# Substitutions in a nanobody against a bacterial aldolase

The target was the bifunctional 4-hydroxy-2-oxoglutarate aldolase/2-dehydro-3-deoxy-phosphogluconate aldolase from the Terrabacteria group.

Target sequence: MARFDRMTVYSTMMSDGMLPLFNSPDVALVKGVIAALARGGSHVMEYTNRGDFAFNVFSELIQHTTKTQPDIILGVGSVEDAPTASAYIAQGANFILAPNFNPEVARLCNRRKIAYVPGCGSVSEISNAEELGAEIVKLFPADALGGPDFVKAILGPRPWTRILPTGGVSPDEANLRAWFGAGAACVGMGSKLVRADWLKDGNFVAIEGLVRDSLALIKTIRSEKAK

Starting nanobody (VHH), numbered sequentially along the chain: QVQLQESGGGLVQAGGSLRLSCAASGNIFNIRSSGWYRQAPGKEREFVAGIFKDGGTIYADSVKGRFTISRDNAKNTVYLQMNSLKPEDTAVYYCAVSVNESDTLSNYRTYWGQGTQVTVSS

Predicted structure:
């Protein structure tokens, strides 16, 4: 059973402005990453359903974070079909992301009151996802689809749409200013945030530091835009 | 190029104190985070303490209340004050410093010191 309702999940994604994403078969490593994200000020994280035994890792993480980082909203990504989504929801996933939009997953999430953030690459996919209750849509792969210009073009005729670009987002100031300047509601960030060299060295201090600095930068950028 | 100069290790009696220093020099725009790690013989390297650009600090449970991390931004130096030392604190202590060499957040580079030995006799 999810610990956070979908209204809280969507609001927290927009409030943070950043959705970190990461996966590994090494449970201890993922626990360390989650702790670093939480100490850095993140309130949401996507665990990517990738590789064998990802479900077992997620089950352990949900139980662990309920006890040790109770304020972090843990959800699952790369969930493309309803049976898989149902299994993760039963394990306590607070939200479902995917690279694609699947109407059966959307209906399941609506029935269970679970936040669904489907991947979309076109206006038609976005429109269909919104019809089925998605309050935020993932734009993926965002850089390959045209980057911030694509976001701006979508929001021109559709100012109610909330977009979470993933793919081509980095903690670089020029990059983040381009995405939020185009109107992104929040951004998805993986390997540019949780860097492979830091994982290899167990350098969770560096991971926490970059998360802290990235969230502060996003806060600054959005406050300037609101004026 | 950034270079780290560690100092302050040595032999000390249980209950004693040591202060480790790690001075960073070279092409540094900003120090974003600094930390101390340690590795005892036959063990994996473990986290000890960290300090961030905003002054926030974190500590391993095993050292809370005994160790204090601090820094001097003017000297690009991070310190570890180690009080009430125990034999189990015996290890090689490593400084890790993450810096920007330019004004972008994605341009973090992490440098590691060569290590300084701390030995606590019973």
């Amino acid at each position: 059973m999810a610990r956070f309702d979908r209204m809280t999940v969507y609001s927290t994604m927009m409030s943070d402005g950043m959705l970190p994403l990461f996966n590994s078969p090494d449970v201890a490593l993922v626990k360390g990453v989650i702790a670093a994200l939480a100490r850095g000020g993140s309130h949401v994280m996507e665990y990517t359903n990738r590789g064998d035994f990802a479900f077992n890792v997620f089950s352990e993480l949900i139980q662990h974070t309920t006890k040790t980082q109770p304020d972090i909203i843990l959800g699952v990504g790369s969930v493309e079909d309803a049976p898989t989504a149902s299994a993760y929801i039963a394990q306590g996933a607070n939200f479902i992301l995917a690279p694609n939009f699947n109407p059966e997953v959307a209906r399941l999430c609506n029935r269970r009151k679970i936040a669904y953030v489907p991947g979309c690459g076109s206006v038609s996919e976005i429109s269909n996802a919104e019809e089925l209750g998605a309050e935020i849509v993932k734009l993926f792969p965002a850089d390959a689809l045209g980057g911030p210009d694509f976001v701006k073009a979508i929001l021109g005729p559709r100012p109610w749409t909330r977009i979470l670009p993933t793919g081509g987002v980095s903690p670089d100031e020029a990059n983040l200013r381009a995405w939020f300047g185009a109107g992104a509601a929040c951004v998805g960030m993986g390997s540019k945030l949780v860097r492979a060299d830091w994982l290899k060295d167990g350098n969770f201090v560096a991971i926490e530091g970059l998360v802290r600095d990235s969230l502060a930068l996003i806060k600054t950028i959005r406050s300037e835009k609101a004026k | 190029q950034v270079q780290l100069q560690e100092s302050g290790g040595g032999l000390v009696q249980a209950g004693g104190s040591l202060r480790l220093s790690c001075a960073a020099s070279g092409n540094i725009f900003n120090i974003r985070s600094s930390g101390w790690y340690r590795q005892a013989p036959g063990k994996e390297r473990e986290f000890v303490a960290g300090i961030f650009k905003d002054g926030g600090t974190i500590y391993a449970d095993s050292v809370k209340g005994r160790f204090t991390i601090s820094r001097d931004n003017a000297k690009n130096t991070v310190y570890l004050q180690m009080n009430s030392l125990k034999p189990e604190d015996t290890a090689v202590y490593y400084c890790a410093v993450s810096v920007n060499e330019s004004d972008t957040l994605s341009n973090y580079r992490t440098y590691w010191g060569q290590g300084t030995q701390v030995t606590v006799s019973s």

All structures and effects on binding described here were computed with a model rather than measured.

## Candidate 1: Y to R at position 108

The first substitution replaced Y108 in the binder's CDR3 loop. The tyrosine lay against the target's W198 and L210, hydrogen-bonded to D213, and used its backbone to bond with R195.

The calculation strongly favored arginine, and this candidate became the working design. R108 kept the contacts with R195, W198 and L210, added a hydrogen bond to the backbone of target G209, and formed a salt bridge with D213. Arginine probably suited the site because its long stem could cover nonpolar surface while its positive tip paired with the aspartate.

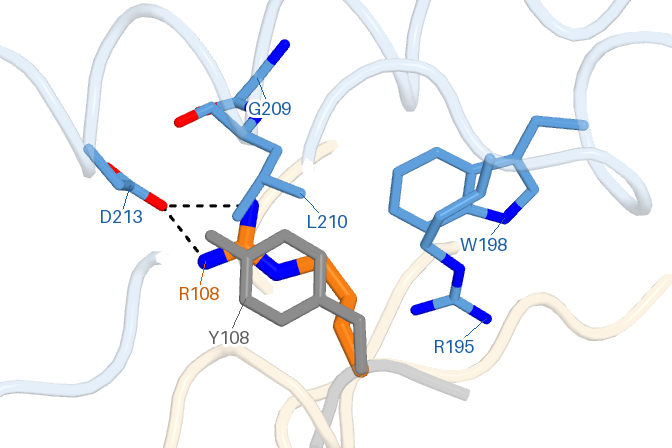
Y to R at position 108, with the old side chain in gray, the new one in orange, and target residues R195, W198, G209, L210 and D213 in blue. In every panel, a dashed line is a polar contact in that particular model; the text counts only contacts that most of the models share.

## Candidate 2: R to Y at position 32

The binder's R32, in CDR1, also formed a salt bridge with target D213. With tyrosine in its place, the modelled interface deteriorated sharply, so R32 stayed.

Y32 rested against target G209 without engaging D213, and the binder's F52 lost contact with target R212. Packing by the ring was apparently a poor exchange for the charge pair.

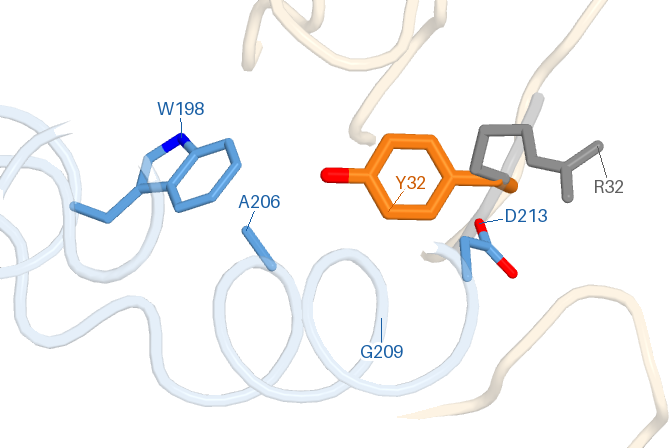
R to Y at position 32, shown with target W198, A206, G209 and D213.

## Candidate 3: G to S at position 50

Serine replaced G50, a CDR2 residue that only grazed target V205. The candidate scored below the working design and was set aside.

S50 hydrogen-bonded to target E208, but the binder shifted on the target. Among other rearrangements, its framework residue Y37 traded target N203 for V205, while F47 moved from V205 to R39. The new bond may have cost more in displaced contacts than it returned.

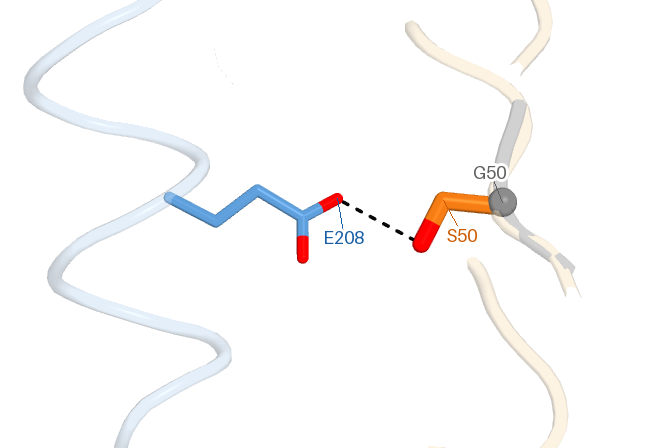
G to S at position 50 beside target E208, with the previous binder superimposed on the new pose.

## Candidate 4: I to K at position 58 and S to W at position 98

This candidate changed I58 in CDR2, which lay against target R39 and E208, and S98 in CDR3, which brushed N203 and A206. The pair was predicted to be highly damaging, and neither substitution was kept.

The model could not place the binder reliably, leaving no new contacts to interpret. Lysine might have been repelled by R39, or tryptophan might have been too bulky, but their effects could not be separated.

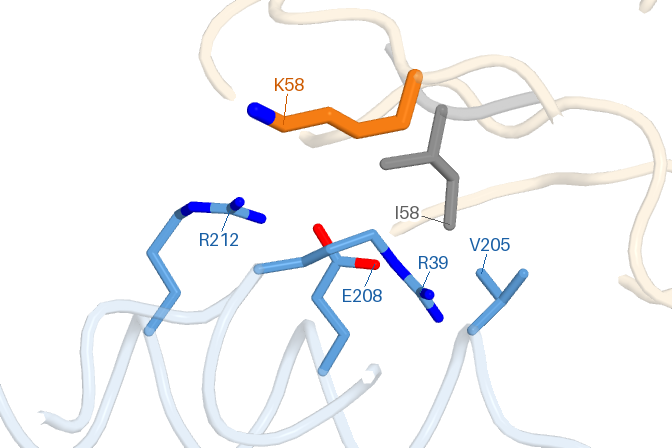
I to K at position 58, shown with target R39, V205, E208 and R212.

## Candidate 5: G to W at position 50

The binder's G50, at the edge of target V205, was next exchanged for tryptophan. This was computed to be very unfavorable, and glycine remained.

No dependable binding arrangement emerged. Since serine had shifted the binder and the much larger tryptophan fared worse still, position 50 probably had little room for a side chain.

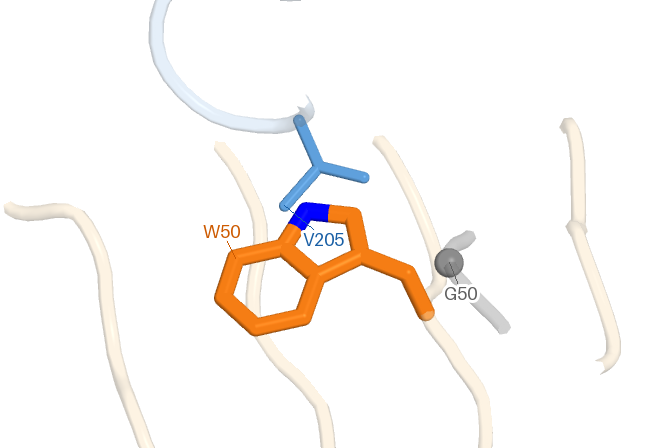
G to W at position 50, next to target V205.

## Candidate 6: S to P at position 33 and L to A at position 105

S33 in CDR1 made only glancing contact with target V205 and A206. L105 in CDR3 nestled against target P171, L210 and D213, and its backbone hydrogen-bonded to D172. With proline and alanine at these respective positions, the candidate scored far below the working design and was dropped.

Its placement on the target was uncertain. Shortening the leucine could have removed useful hydrophobic packing, while proline could have distorted CDR1, and either might account for the result.

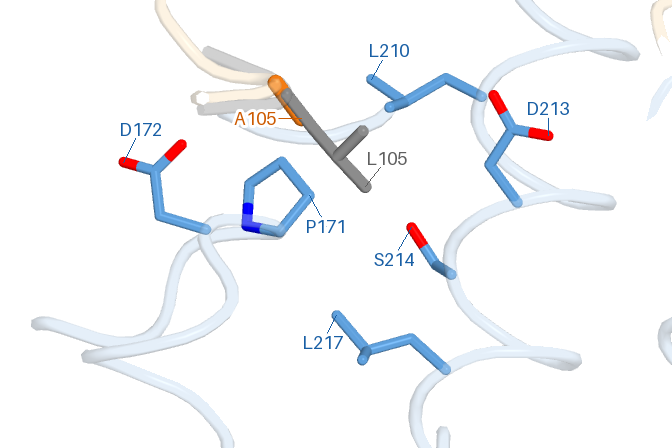
L to A at position 105, among target P171, D172, L210, D213, S214 and L217.

## Candidate 7: T to Y at position 110

Tyrosine replaced T110 in CDR3, which hydrogen-bonded to target W198 and N203. The substitution was heavily disfavored by the calculation and was not carried forward.

The predicted complex was too uncertain to read. Both side chains carry a hydroxyl, but tyrosine holds it at the far end of a rigid ring, which probably could not fit where the compact threonine had.

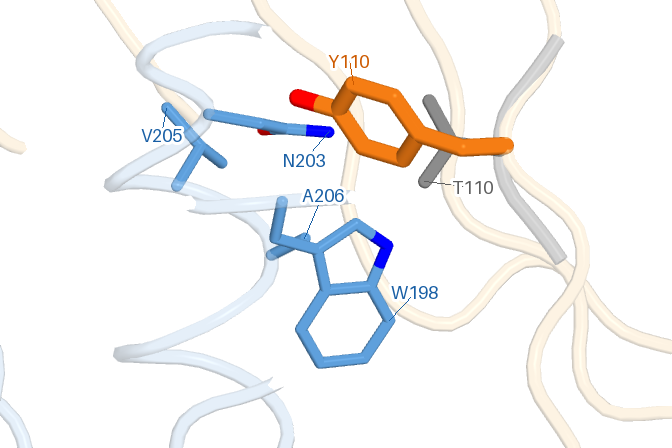
T to Y at position 110, with the variant overlaid on the earlier pose near target W198, N203, V205 and A206.

## Candidate 8: E to L at position 101 and T to R at position 104

Both substitutions fell in CDR3, where E101 had no consistent contact with the target and T104 rested against target D172. The modelled interface improved, and both entered the working design.

L101 likewise found no steady partner, whereas R104 kept the contact with D172 and added a salt bridge to it. The binder's R108 lost its packing against target L210. The new charge pair was the likeliest source of the gain, although a contribution from position 101 could not be excluded.

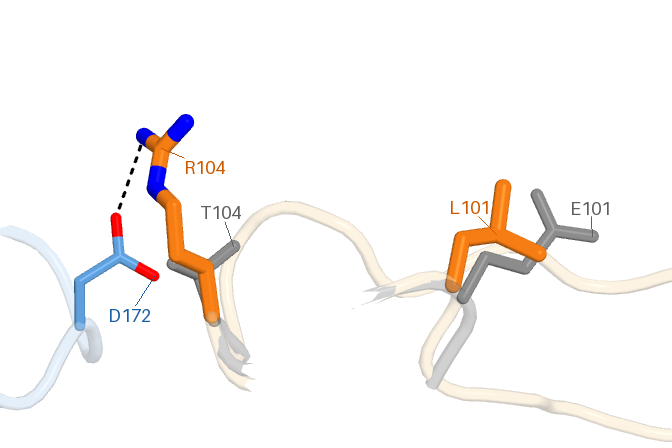
T to R at position 104 and E to L at position 101, shown with target D172.

## Candidate 9: R to I at position 104

The binder's R104, now paired with target D172, was changed to isoleucine. The calculation judged this very unfavorable, so arginine was retained.

The binder no longer had a well-defined position. Isoleucine can offer an aspartate neither an opposite charge nor a side-chain hydrogen bond, which plausibly explained the loss.

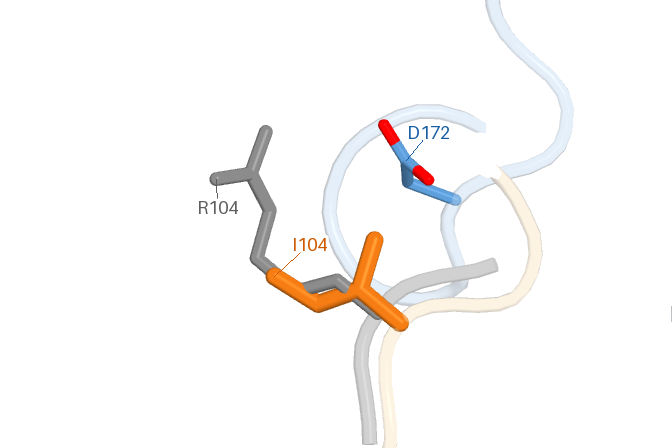
R to I at position 104, shown with target D172.

## Candidate 10: S to L at position 98 and R to E at position 104

Leucine replaced the binder's S98, which lightly touched target N203 and A206, and glutamate replaced R104, the partner of target D172. The combination was disfavored by the calculation, leaving the working design unchanged.

L98 settled against target W198 and A206. E104 still touched D172 but brought negative charges together. Farther away, the binder's D54 lost its salt bridge with target R212, and F52 lost contact with G209 and R212. Repulsion at D172 was a reasonable suspect, though leucine may also have disturbed the fit.

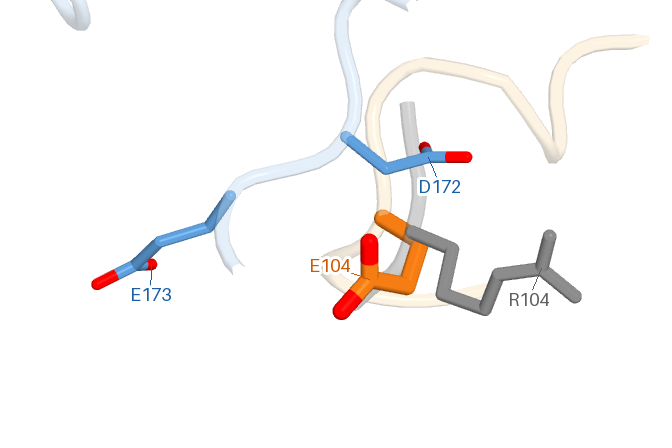
R to E at position 104, near target D172 and E173.

## Candidate 11: R to Y at position 108

This candidate restored the binder's original tyrosine in place of R108, which lay against target W198, formed a salt bridge with D213 and bonded through its backbone to R195. The modelled interface deteriorated greatly, and R108 was kept.

Y108 preserved the contacts with R195 and W198 and regained L210, but made no bond to D213. The binder's R109 also came close to the similarly charged target R195. Together with candidate 1, this suggested that pairing with D213 mattered more here than covering L210.

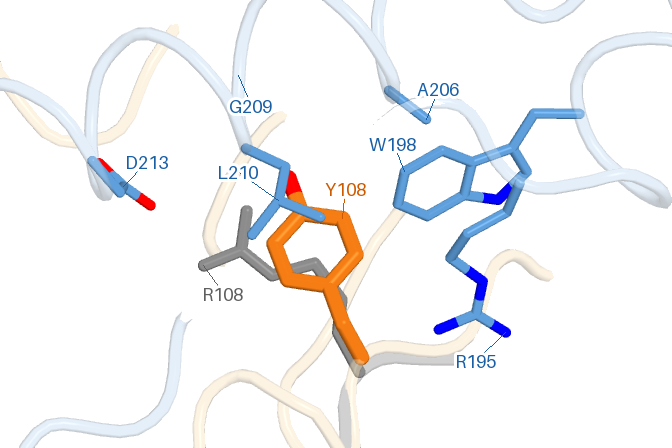
R to Y at position 108, among target R195, W198, A206, G209, L210 and D213.

## Candidate 12: R to L at position 104

Leucine took the place of the binder's R104, which formed the salt bridge to target D172. The substitution was predicted to be severely damaging and was discarded.

As with isoleucine, the model gave no trustworthy complex, although it had with threonine, arginine and even glutamate. Position 104 therefore seemed to need a polar side chain, preferably a positive one.

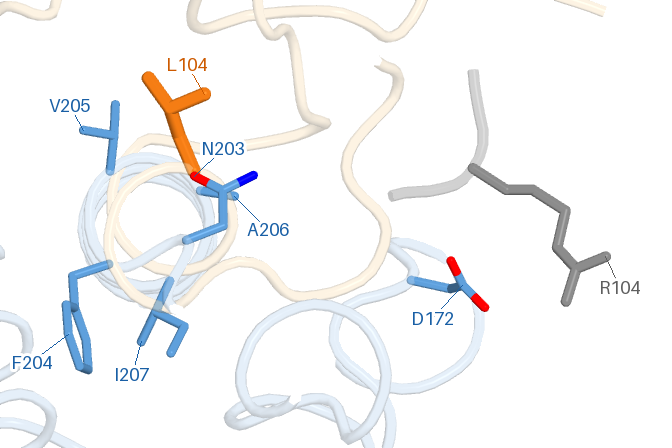
R to L at position 104, with the variant overlaid on the earlier pose and target D172 and N203 through I207 drawn.

## Candidate 13: I to S at position 58

In CDR2, I58 leaned against target R39 and was replaced by serine. The candidate scored above the working design and succeeded it.

S58 hydrogen-bonded to target E208. In the binder's framework, F47 picked up contact with R39, while Y37 gained packing against target V205 and a hydrogen bond to the backbone of F204. A small, neutral hydroxyl group probably suited these charged surroundings and may have let the framework settle closer.

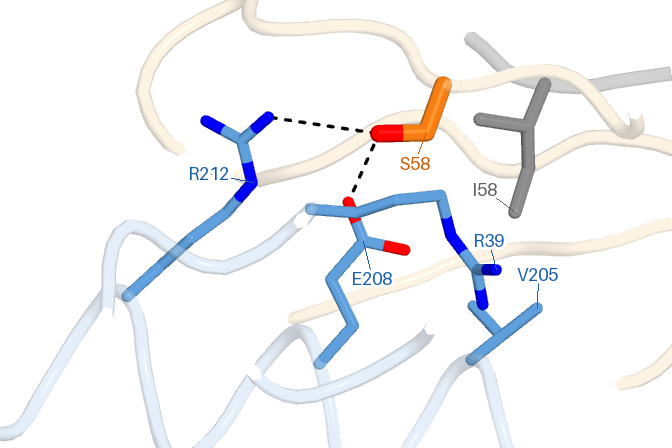
I to S at position 58, shown with target R39, V205, E208 and R212.

## Candidate 14: S to D at position 58 and S to N at position 106

The binder's S58 hydrogen-bonded to target E208. S106 in CDR3 bonded to target D172 through its side chain, and to D172 and R195 through its backbone. Changing them to aspartate and asparagine, respectively, was computed to be unfavorable, so both serines stayed.

D58 formed a salt bridge with target R212 and touched R39, but also lay against the negative E208. N106 only skimmed the target, and its neighbors R104 and L105 lost contacts with D172. Charge repulsion, a loosened CDR3 or both could have outweighed the new salt bridge.

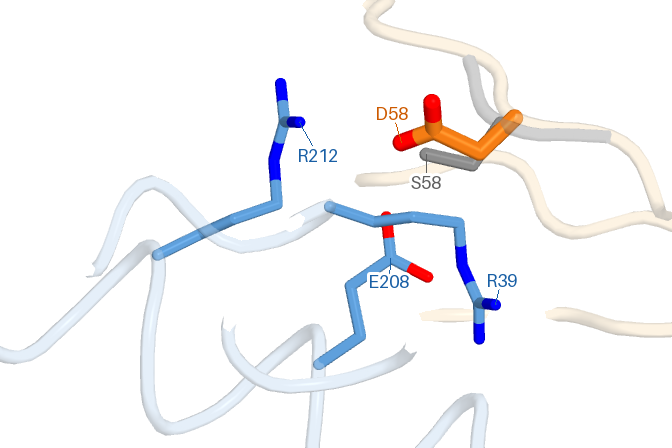
S to D at position 58, near target R39, E208 and R212.

## Candidate 15: S to V at position 98

Valine replaced the binder's S98, which sat at the fringe of target N203 and A206. It was predicted to be tolerated, with no clear advantage, and was not adopted.

V98 made firmer contact with A206, and the binder's S106 and R108 gained some packing. However, its L105 lost contact with target L210, and T110 lost its hydrogen bond to W198. The gains and losses appeared to cancel.

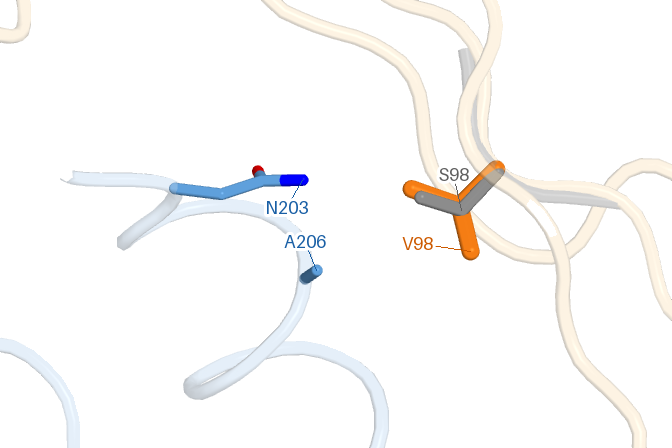
S to V at position 98, beside target N203 and A206.

## Candidate 16: S to A at position 33 and S to V at position 98

The same valine substitution was combined with alanine in place of the binder's S33, which brushed target V205 and A206. The candidate scored about level with the working design, which was retained.

A33 only grazed V205. V98 again met A206, with the same losses at the binder's L105 and T110. The similarity to candidate 15 suggested that the hydroxyl of S33 contributed little.

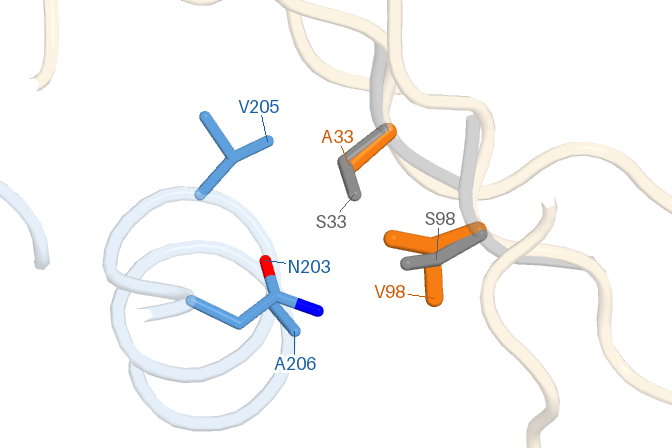
S to V at position 98 and S to A at position 33, shown with target N203, V205 and A206.

## The resulting design

Candidate 13 was the best overall and scored far above the starting nanobody, with a confidently predicted interface. It carried I to S at position 58, E to L at position 101, T to R at position 104 and Y to R at position 108.

Final sequence: QVQLQESGGGLVQAGGSLRLSCAASGNIFNIRSSGWYRQAPGKEREFVAGIFKDGGTSYADSVKGRFTISRDNAKNTVYLQMNSLKPEDTAVYYCAVSVNLSDRLSNRRTYWGQGTQVTVSS

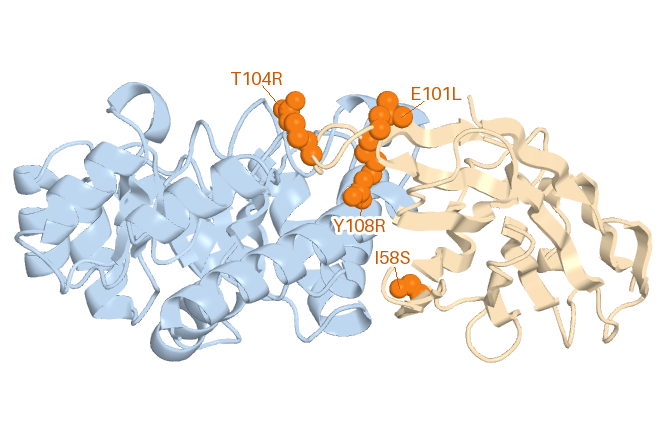
The whole final complex, with the target in pale blue, the binder in pale orange and the side chains that differ from the start as orange spheres.

## What this target wants from a binder

The predictions favored positive side chains facing the target's aspartates: binder R32 and R108 at D213, and R104 at D172. Nearby in CDR3, the best design had a hydrophobic L105 against target P171 and L210, and small hydrogen-bonding residues at 106 and 110.

In CDR2, the calculation preferred glycine at 50 and a small, neutral, polar residue at 58, facing target E208. The binder's aromatic F52 covered the target helix from V205 to R212, and its acidic D54 paired with R212. Framework residues Y37, R45, F47 and W112 met the target from D201 to V205. These framework residues, F52 and D54 were never varied, so their importance was inferred from modelled contacts alone.

The predictions argued against tyrosine at binder positions 32, 108 and 110, hydrophobic residues at 104, and added bulk at 50. Acidic side chains beside target D172 or E208 also looked unfavorable, though they were tested only alongside other substitutions. Alanine at 33 and valine at 98 were tolerated without predicted benefit. Overall, the model favored matching the target's acidic side chains with complementary partners while leaving the surrounding fit intact.